Client: Which surface of the target does this antibody Fv cover? The target is an archaeal PRC-barrel domain-containing protein, possibly just one domain of it.

Target sequence: MTRKYIIARQLGGKAVITASGEKIGRLDDVVVNEVTGGLVSILVEPEPSAKANMPYPKDERGYCQIPYDRVNAVGEMVVIRDID

Starting design: VH: QVQLQQSGPELVRPGVSVKISCKGSGHTSTNYLIHWVRQSHVKSLEWIGVINPALDFINYNQRFKGKATMTVDKSSSTAYLELARLTSEDSAIYYCSRSSLVSPVEFEYWGQGTTLTVSS VL: DIMLTQSPLSLPVSLGDQASISCRSSQGIDPSDPDAFFEWYLQKPGQSPKLLIYKISNRASGVPDRFSGSGSGTDFILKISRVEAEDLGVYYCFQVSDTSITFGGGTKLEIK

Predicted structure:
């Protein structure tokens, strides 16, 4: 059984966009595996216009947790798969 | 395409330190995990550690704590591996490798290797 | 640390032969765990290692379909259906677990 660890908040503010270019929010935090540094999930402050269409679990602030298998790339922007 | 260019070979005496560089180029990768791996005739391939300075993330193989120090100069896209208090057991080829945050241990891109020879 | 033991250490072949390389892990590797990894690398003479197989059985980009990986638990196998000259070199298994990241000791595939 594999443990997953939450890394302390890193620099936020990167835009989170879909592969088709829709901005869905801003990166709040990145959760990585403490052994590999591999992505476990991202925590995203959603755009107001995107809130109703987000299929991801939300915390008490309304921030979405998007799992690693939905994330295509992490660079200047975070690119996720298009939302079905 | 990603290219990783490492600094040239080092021949040093025991007891000194050495700093190996790994300069990345190419703009097709958006992920920033940099691994260091060494290869010796005795122990074959050994993973040294992984660094991503954008996330303030670093993890060392316990066997290399106190021996190895990994750093990155973000402005030049250059990673560094410093090896302290060298002995002949540190003679090896040292590789840098890059992987993505979504495929963190798929070592798809490797530097050409830096040969370190520690002689008495 | 999880130890990976490869066999044989040297595998002499003729071109066109089938080759089989074994890797045994000191602890089981759970393929359903997204944080556990098992991979194969090839290092050709004078080159850096190159990823061949990830997640036990998936071929990396550009790897010919004559390479196949399999295994579960502690026992893993890399097969080459018809060895070509470009396949010669040293093969390494590789694993990632919660506790360690380790390579096998290598298997040299060489001409008889």
């Amino acid at each position: 059984m594999t443990r997953k660890y939450i890394i302390a908040r890193q620099l936020g503010g990167k835009a989170v966009i879909t592969a088709s270019g829709e901005k869905i929010g801003r990166l709040d935090d990145v959760v990585v595996n403490e052994v590999t540094g591999g992505l476990v999930s991202i925590l995203v402050e959603p755009e107001p216009s995107a809130k109703a269409n987000m299929p991801y679990p939300k915390d008490e602030r309304g921030y979405c947790q998007i799992p690693y298998d939905r994330v295509n790339a992490v660079g200047e922007m975070v690119v996720i798969r298009d939302i079905d | 395409q990603v290219q990783l260019q490492q600094s040239g070979p080092e021949l040093v005496r025991p007891g000194v330190s050495v700093k190996i560089s790994c300069k990345g180029s190419g703009h097709t990768s958006t992920n920033y995990l940099i691994h260091w791996v060494r290869q010796s005739h005795v122990k074959s391939l050994e993973w040294i550690g992984v660094i991503n300075p954008a996330l303030d993330f670093i993890n060392y193989n316990q066997r290399f704590k106190g021996k190895a120090t990994m750093t990155v100069d973000k402005s030049s896209s250059t990673a560094y591996l410093e090896l302290a208090r060298l002995t002949s057991e540190d003679s090896a080829i040292y590789y840098c490798s890059r992987s993505s945050l979504v495929s963190p241990v798929e070592f798809e891109y490797w530097g050409q290797g830096t040969t370190l020879t520690v002689s008495s | 640390d999880i130890m990976l033991t490869q066999s044989p250490l040297s595998l002499p072949v003729s071109l066109g032969d089938q080759a089989s390389i074994s890797c045994r892990s000191s602890q089981g590797i759970d393929p359903s765990d997204p944080d556990a990894f098992f991979e194969w690398y090839l290092q050709k003479p004078g080159q850096s290692p190159k990823l061949l197989i990830y997640k036990i059985s998936n071929r990396a980009s550009g790897v010919p379909d004559r390479f196949s990986g399999s295994g579960s638990g502690t026992d893993f196998i890399l097969k080459i259906s018809r060895v070509e000259a470009e396949d010669l070199g040293v093969y390494y298994c590789f694993q990632v677990s919660d506790t360690s990241i380790t390579f096998g000791g290598g298997t040299k595939l060489e001409i008889k």

Consultant: It covers the target's V32–V40 stretch, a loop and its flanking strands, plus nearby Y68, V71 and V74. Numbering runs sequentially along each chain, with no antibody scheme. Every structure and binding effect here is computed, not measured in a laboratory.

Client: Can light-chain D98→I be regarded as beneficial for engagement?

Consultant: No, it is predicted to be inconsequential. In CDR-L3, the aspartate only grazes target M1, T2 and V35. Isoleucine rests against target R3, which also gains a salt bridge from light-chain D35, to no net advantage. The starting sequence remains the working design.

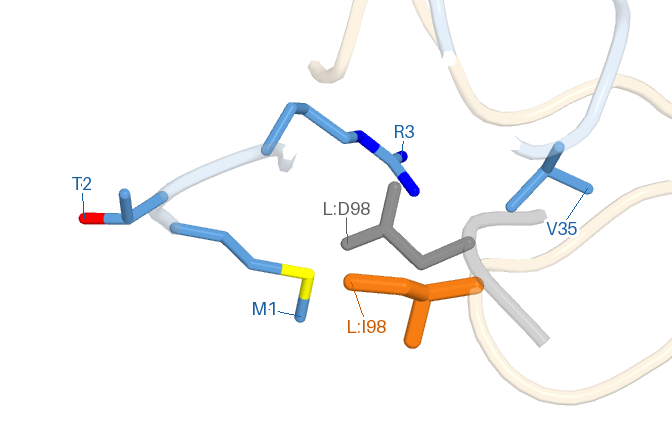
Light-chain D98→I, with the old side chain gray, the new one orange, and target M1, T2, R3 and V35 blue. Here and below, any dashes link polar atoms that lie close in one sampled model; a bond that most other predictions lack is treated as absent in the text.

Client: Predict the consequence of heavy-chain L101→W + light-chain D98→T.

Consultant: Probably no change in predicted engagement. In CDR-H3, tryptophan lies against target L39 and V74 but loses leucine's backbone hydrogen bond with L39, while the threonine stays peripheral. New hydrogen bonds from heavy-chain N31 and N52 may offset that loss. Neither mutation is kept.

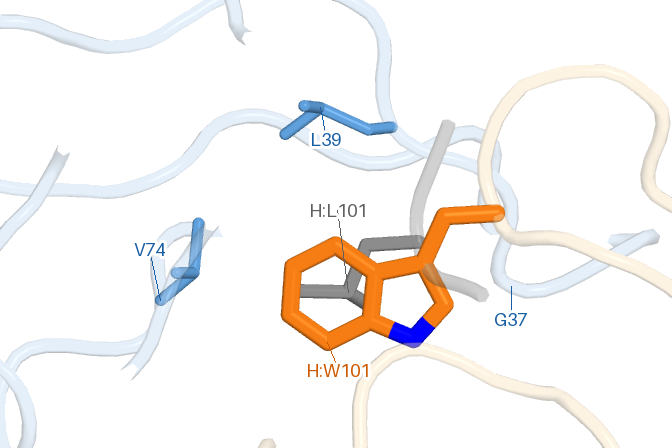
Heavy-chain L101→W with target G37, L39 and V74.

Client: Is the heavy-chain L55→Y + light-chain D35→N mutant worse at binding than the working design?

Consultant: No, they're predicted to be comparable. Leucine in CDR-H2 makes only glancing contact, whereas tyrosine meets target A8, L11 and V32 and hydrogen-bonds to the G37 backbone. The asparagine in CDR-L1 hydrogen-bonds to target N33. These additions don't explain the flat result, and the pair is set aside.

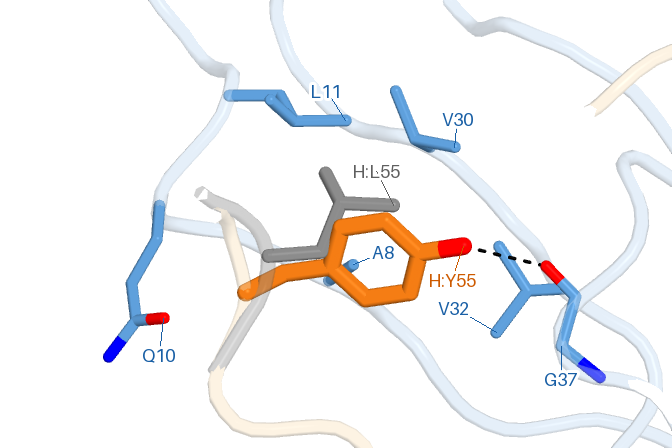
Heavy-chain L55→Y with target A8, L11, V32 and G37.

Client: Is binding impaired by heavy-chain N59→V + light-chain D98→H?

Consultant: Yes, it is predicted to be impaired, and no reliable binding arrangement emerges. N59, in CDR-H2, hydrogen-bonds to the target's V35 backbone, which a valine side chain cannot do. That is a plausible cause, though the histidine may contribute.

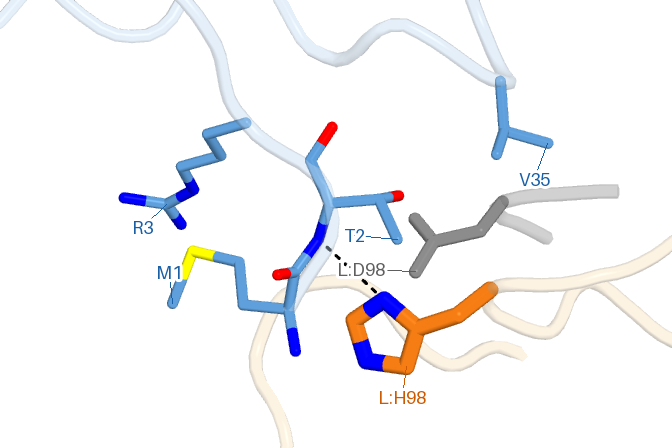
Light-chain D98→H with target M1, T2, R3 and V35.

Client: After heavy-chain T30→P + light-chain D33→T, how well does it bind?

Consultant: About as well as before, by prediction. Position 30, in CDR-H1, has no lasting target contact as either residue, and light-chain 33 gives up only a faint touch on target M1. Both seem peripheral here, and the working design stands.

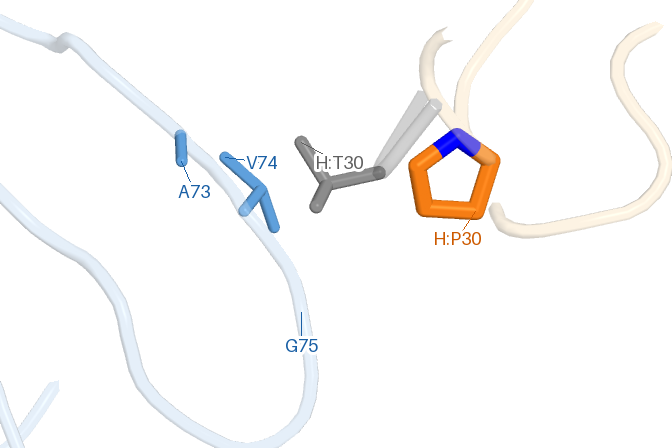
Heavy-chain T30→P with target A73, V74 and G75.

Client: So if I introduce heavy-chain N59→L, does binding go down?

Consultant: Yes, predicted binding drops sharply, and the complex can't be modelled with confidence. This time position 59 changes alone. Leucine is close to asparagine in size but has no amide, which suggests that the target's loop backbone needs a hydrogen-bond donor here.

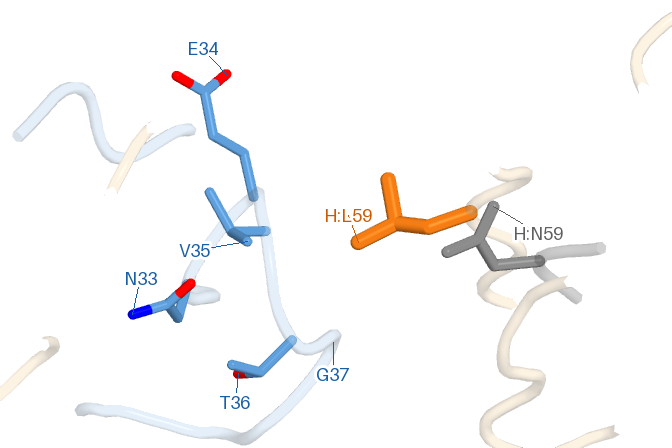
Heavy-chain N59→L with target E34, V35 and T36.

Client: Can light-chain S97→D be regarded as beneficial?

Consultant: No, its predicted effect is negligible, so serine stays. Either side chain merely brushes target V35 from CDR-L3. Heavy-chain N59 gains a hydrogen bond to the target's E34 backbone, while light-chain I101 loses its contact with V35, perhaps an even trade.

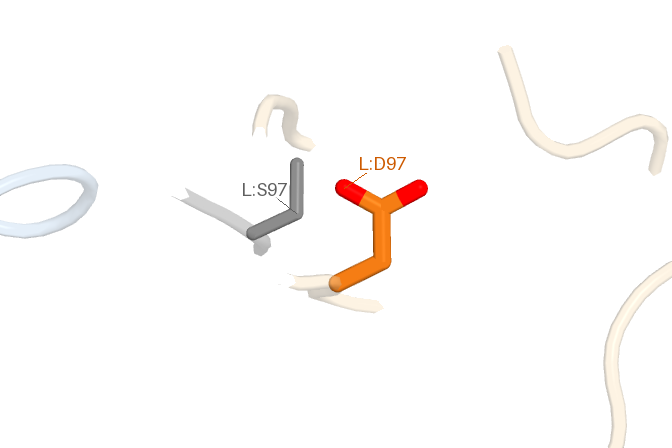
Light-chain S97→D, with no target residue near enough to draw.

Client: What do you predict for heavy-chain F57→K + heavy-chain L101→I?

Consultant: Weaker predicted engagement, with the antibody sitting differently. The F57 ring in CDR-H2 lies across target E34, T36 and G37, but lysine finds no stable partner. Isoleucine keeps the backbone bond with target L39 yet loses V74. Either loss of nonpolar contact could be responsible.

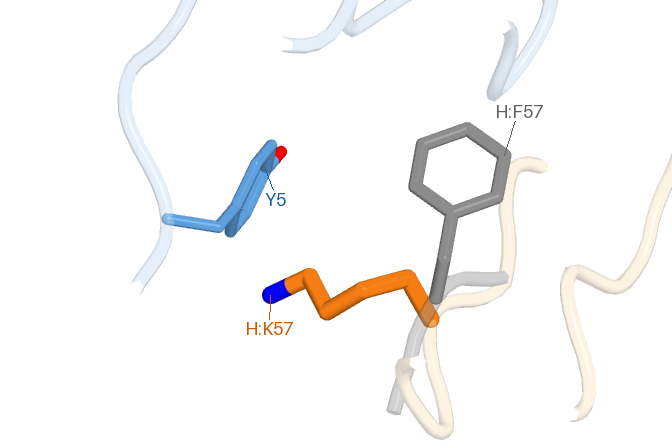
Heavy-chain F57→K with target Y5, the old binder laid onto the new pose.

Client: Is the heavy-chain V50→L + light-chain D35→Y mutant worse than the working design?

Consultant: Yes, it is predicted to be worse. Both original residues barely reach the target. Tyrosine spreads over target R3, Y5, N33 and V40, and leucine in CDR-H2 presses on T36, but heavy-chain F57 loses its own T36 contact. The leucine may crowd the loop, though the pair can't establish that.

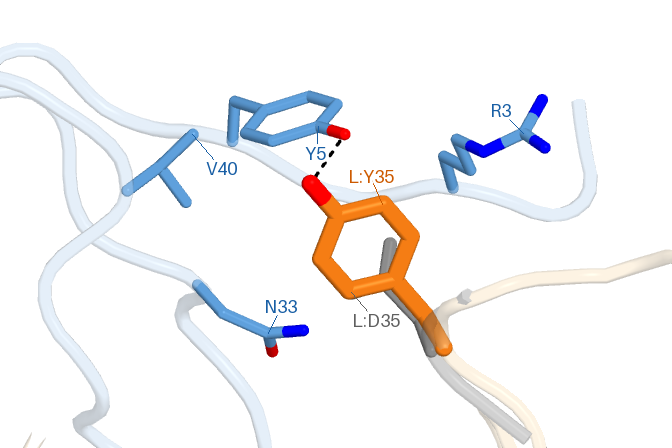
Light-chain D35→Y with target R3, Y5, N33 and V40, the old binder laid onto the new pose.

Client: Is binding impaired by heavy-chain N31→I?

Consultant: Not at all; it is predicted to be enhanced. Asparagine in CDR-H1 only skims target V74. Isoleucine nestles against that valine, and their backbones hydrogen-bond. A branched, nonpolar side chain probably suits this hydrophobic strand residue and helps align the backbones. This mutant becomes the working design.

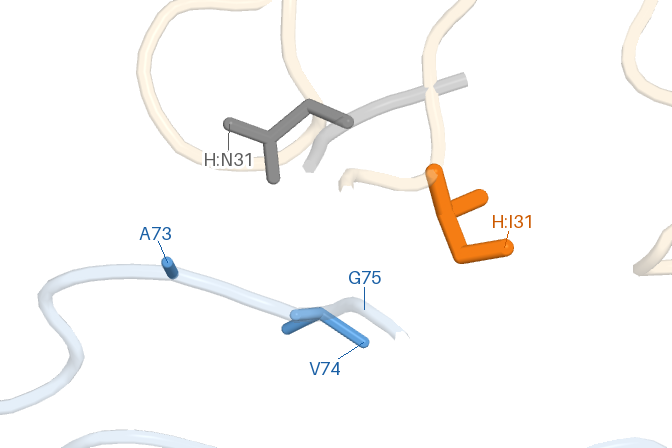
Heavy-chain N31→I with target A73, V74 and G75.

Client: After heavy-chain L55→N + light-chain V96→K, how well does it bind?

Consultant: Far less well, by prediction, with no dependable docking position. In the working design, L55 now sits against target A8 and L11, a nonpolar patch ill suited to asparagine. Lysine puts a charge where V96, in CDR-L3, lightly touches target T36. Either could do the damage.

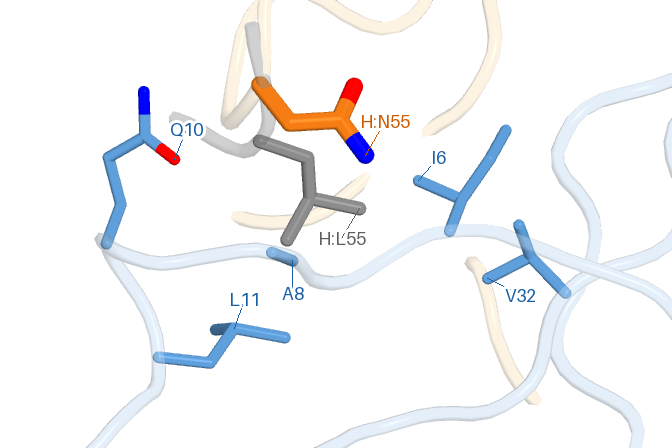
Heavy-chain L55→N with target A8, Q10, L11 and V32.

Client: If I introduce light-chain V96→N, does binding go down?

Consultant: Yes, predicted binding drops. Asparagine grazes target T36 just as valine does, but heavy-chain P104 and V105 lose their hold on T36, and P104 also leaves G38. Other contacts form, apparently without compensating. The valine may act indirectly, by supporting CDR-H3.

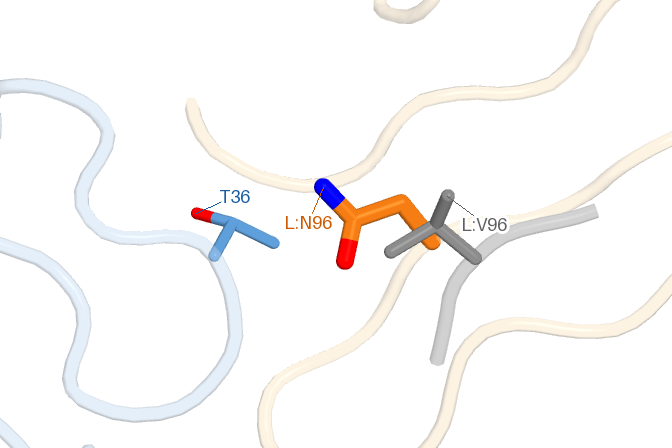
Light-chain V96→N with target T36.

Client: Can heavy-chain L33→F be regarded as beneficial?

Consultant: No, it is predicted to be detrimental. Both side chains meet target G37 from CDR-H1, but the mutant loses a hydrogen bond that light-chain D35 now makes to target N33. Glycine allows a close approach, and the larger ring may nudge the loop out of place.

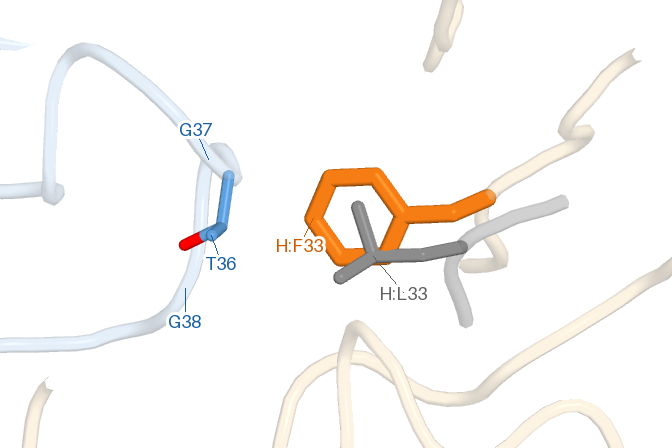
Heavy-chain L33→F with target T36, G37 and G38.

Client: Predict the consequence of heavy-chain V50→I + light-chain D33→N.

Consultant: Weaker engagement is expected. Isoleucine bears on target T36, which valine hardly reaches, while light-chain 33 stays clear of the target in either form. Both enlargements of position 50 accompany a decline, suggesting limited room, but neither is isolated.

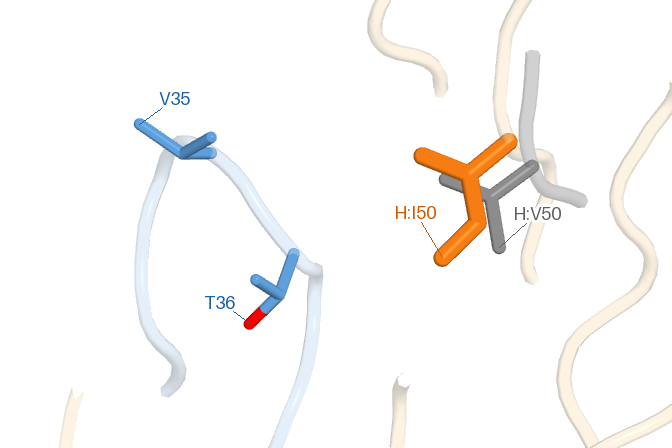
Heavy-chain V50→I with target V35 and T36.

Client: Is the heavy-chain L33→V mutant worse than the working design?

Consultant: Yes, it is predicted to bind less well. The shorter valine only brushes target T36 and G37, losing leucine's firm contact with G37. Taken with the phenylalanine result, this suggests a space that closely fits leucine.

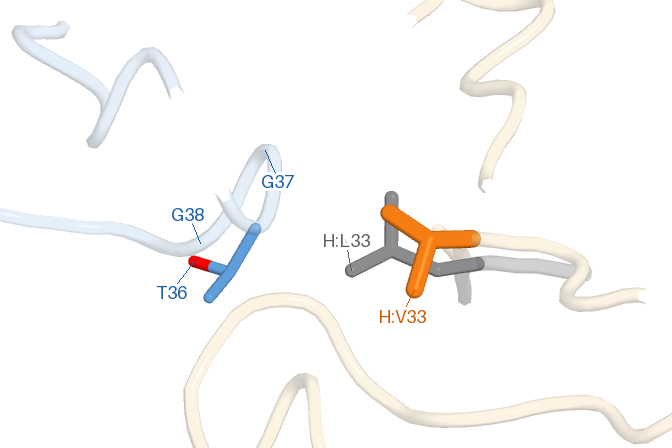
Heavy-chain L33→V with target T36, G37 and G38.

Client: Is binding impaired by heavy-chain I31→L + light-chain D98→L?

Consultant: Yes, the prediction is for impaired binding. Leucine 31 touches target L11 and V74, but the backbone bond with V74 disappears. Leucine 98 adds contact with target M1 and R3. Since isoleucine at 98 made little difference earlier, the lost bond is the likelier cause.

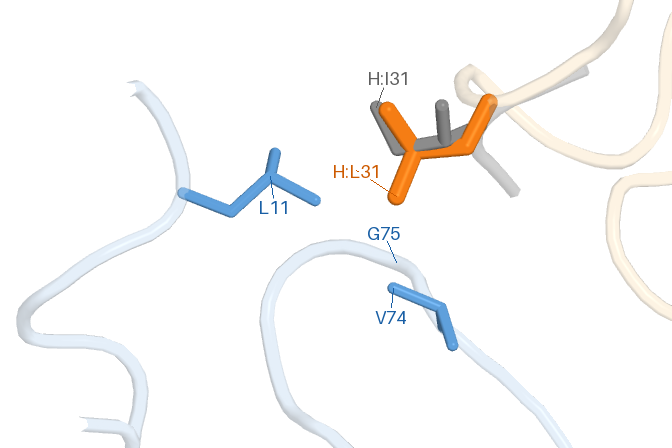
Heavy-chain I31→L with target L11, V74 and G75.

Client: After heavy-chain L101→F, how well does it bind?

Consultant: Better than before, by prediction. Phenylalanine keeps leucine's backbone bond with target L39 and its V74 contact, and also reaches V30, V32, G38 and the body of L39. Heavy-chain N52 gains a hydrogen bond to the target's G37 backbone, and L55 reaches V32. The ring seems to fill this hydrophobic site without sacrificing the backbone bond, as the tryptophan mutant did. F101 joins I31 in the working design.

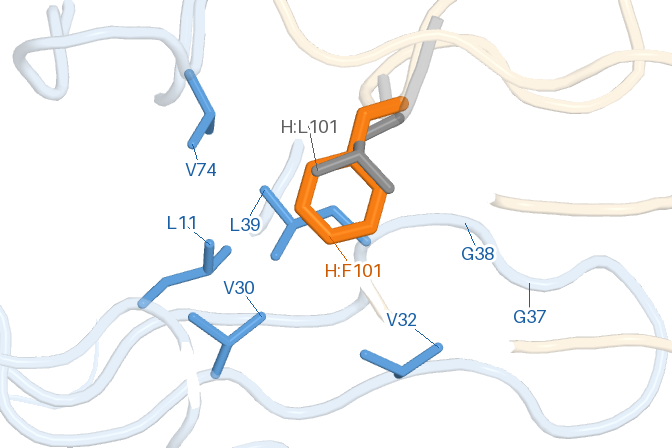
Heavy-chain L101→F with target V30, V32, G38, L39 and V74.

Client: So if I introduce heavy-chain N59→Q + light-chain D35→W, does binding go down?

Consultant: No, predicted binding goes up, and both are kept. Glutamine retains an amide, bonding to the target's E34 backbone instead of V35's while leaning on V35. Tryptophan trades aspartate's salt bridge with target K4 and hydrogen bonds to Y5 and N33 for broad contact with R3, N33 and V40. Light-chain D98 also gains a salt bridge with R3. Neither mutation can be credited separately.

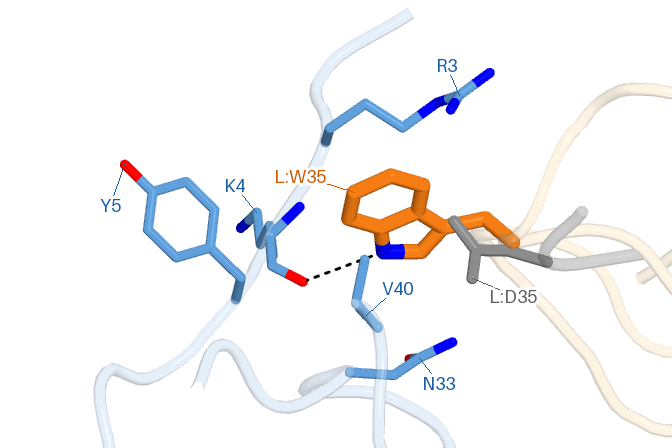
Light-chain D35→W with target R3, K4, Y5, N33 and V40.

Client: Which design is best overall, and what does this target want?

Consultant: That last one, with heavy-chain N31→I + L101→F + N59→Q and light-chain D35→W. It is predicted to bind far better than the start, through a confidently modelled interface.

Final design: VH: QVQLQQSGPELVRPGVSVKISCKGSGHTSTIYLIHWVRQSHVKSLEWIGVINPALDFIQYNQRFKGKATMTVDKSSSTAYLELARLTSEDSAIYYCSRSSFVSPVEFEYWGQGTTLTVSS VL: DIMLTQSPLSLPVSLGDQASISCRSSQGIDPSDPWAFFEWYLQKPGQSPKLLIYKISNRASGVPDRFSGSGSGTDFILKISRVEAEDLGVYYCFQVSDTSITFGGGTKLEIK

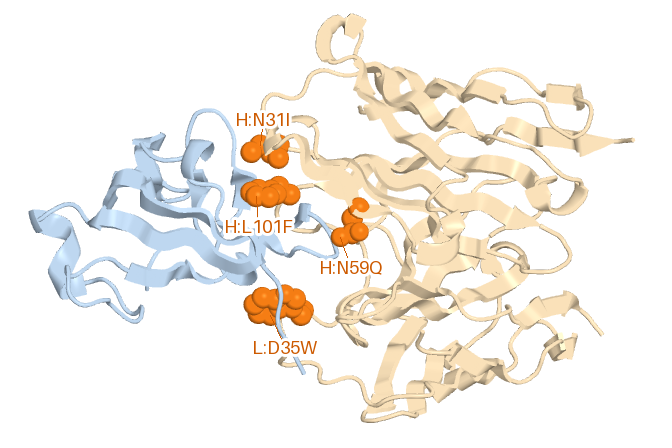
The final complex, with the target pale blue, the binder pale orange, and side chains that differ from the start as orange spheres.

Consultant: The predictions favor nonpolar side chains on the target's L11, V30, V32, L39 and V74 patch, with backbone hydrogen bonds preserved. That means isoleucine at heavy-chain 31 and phenylalanine at 101, with leucine alongside at 55.

Around the target's E34–G38 stretch, they favor heavy-chain L33, F57, P104 and V105 in close contact, an amide at heavy-chain 59, and light-chain V96 in support. Near target R3, the best design uses light-chain W35 and the acidic D33 and D98, although those acids seem less critical.

They argue against a nonpolar heavy-chain 59, a larger or smaller heavy-chain 33, and a polar light-chain 96. On evidence from paired mutations only, they also discourage enlarging heavy-chain 50 or putting asparagine at 55 or lysine at 57.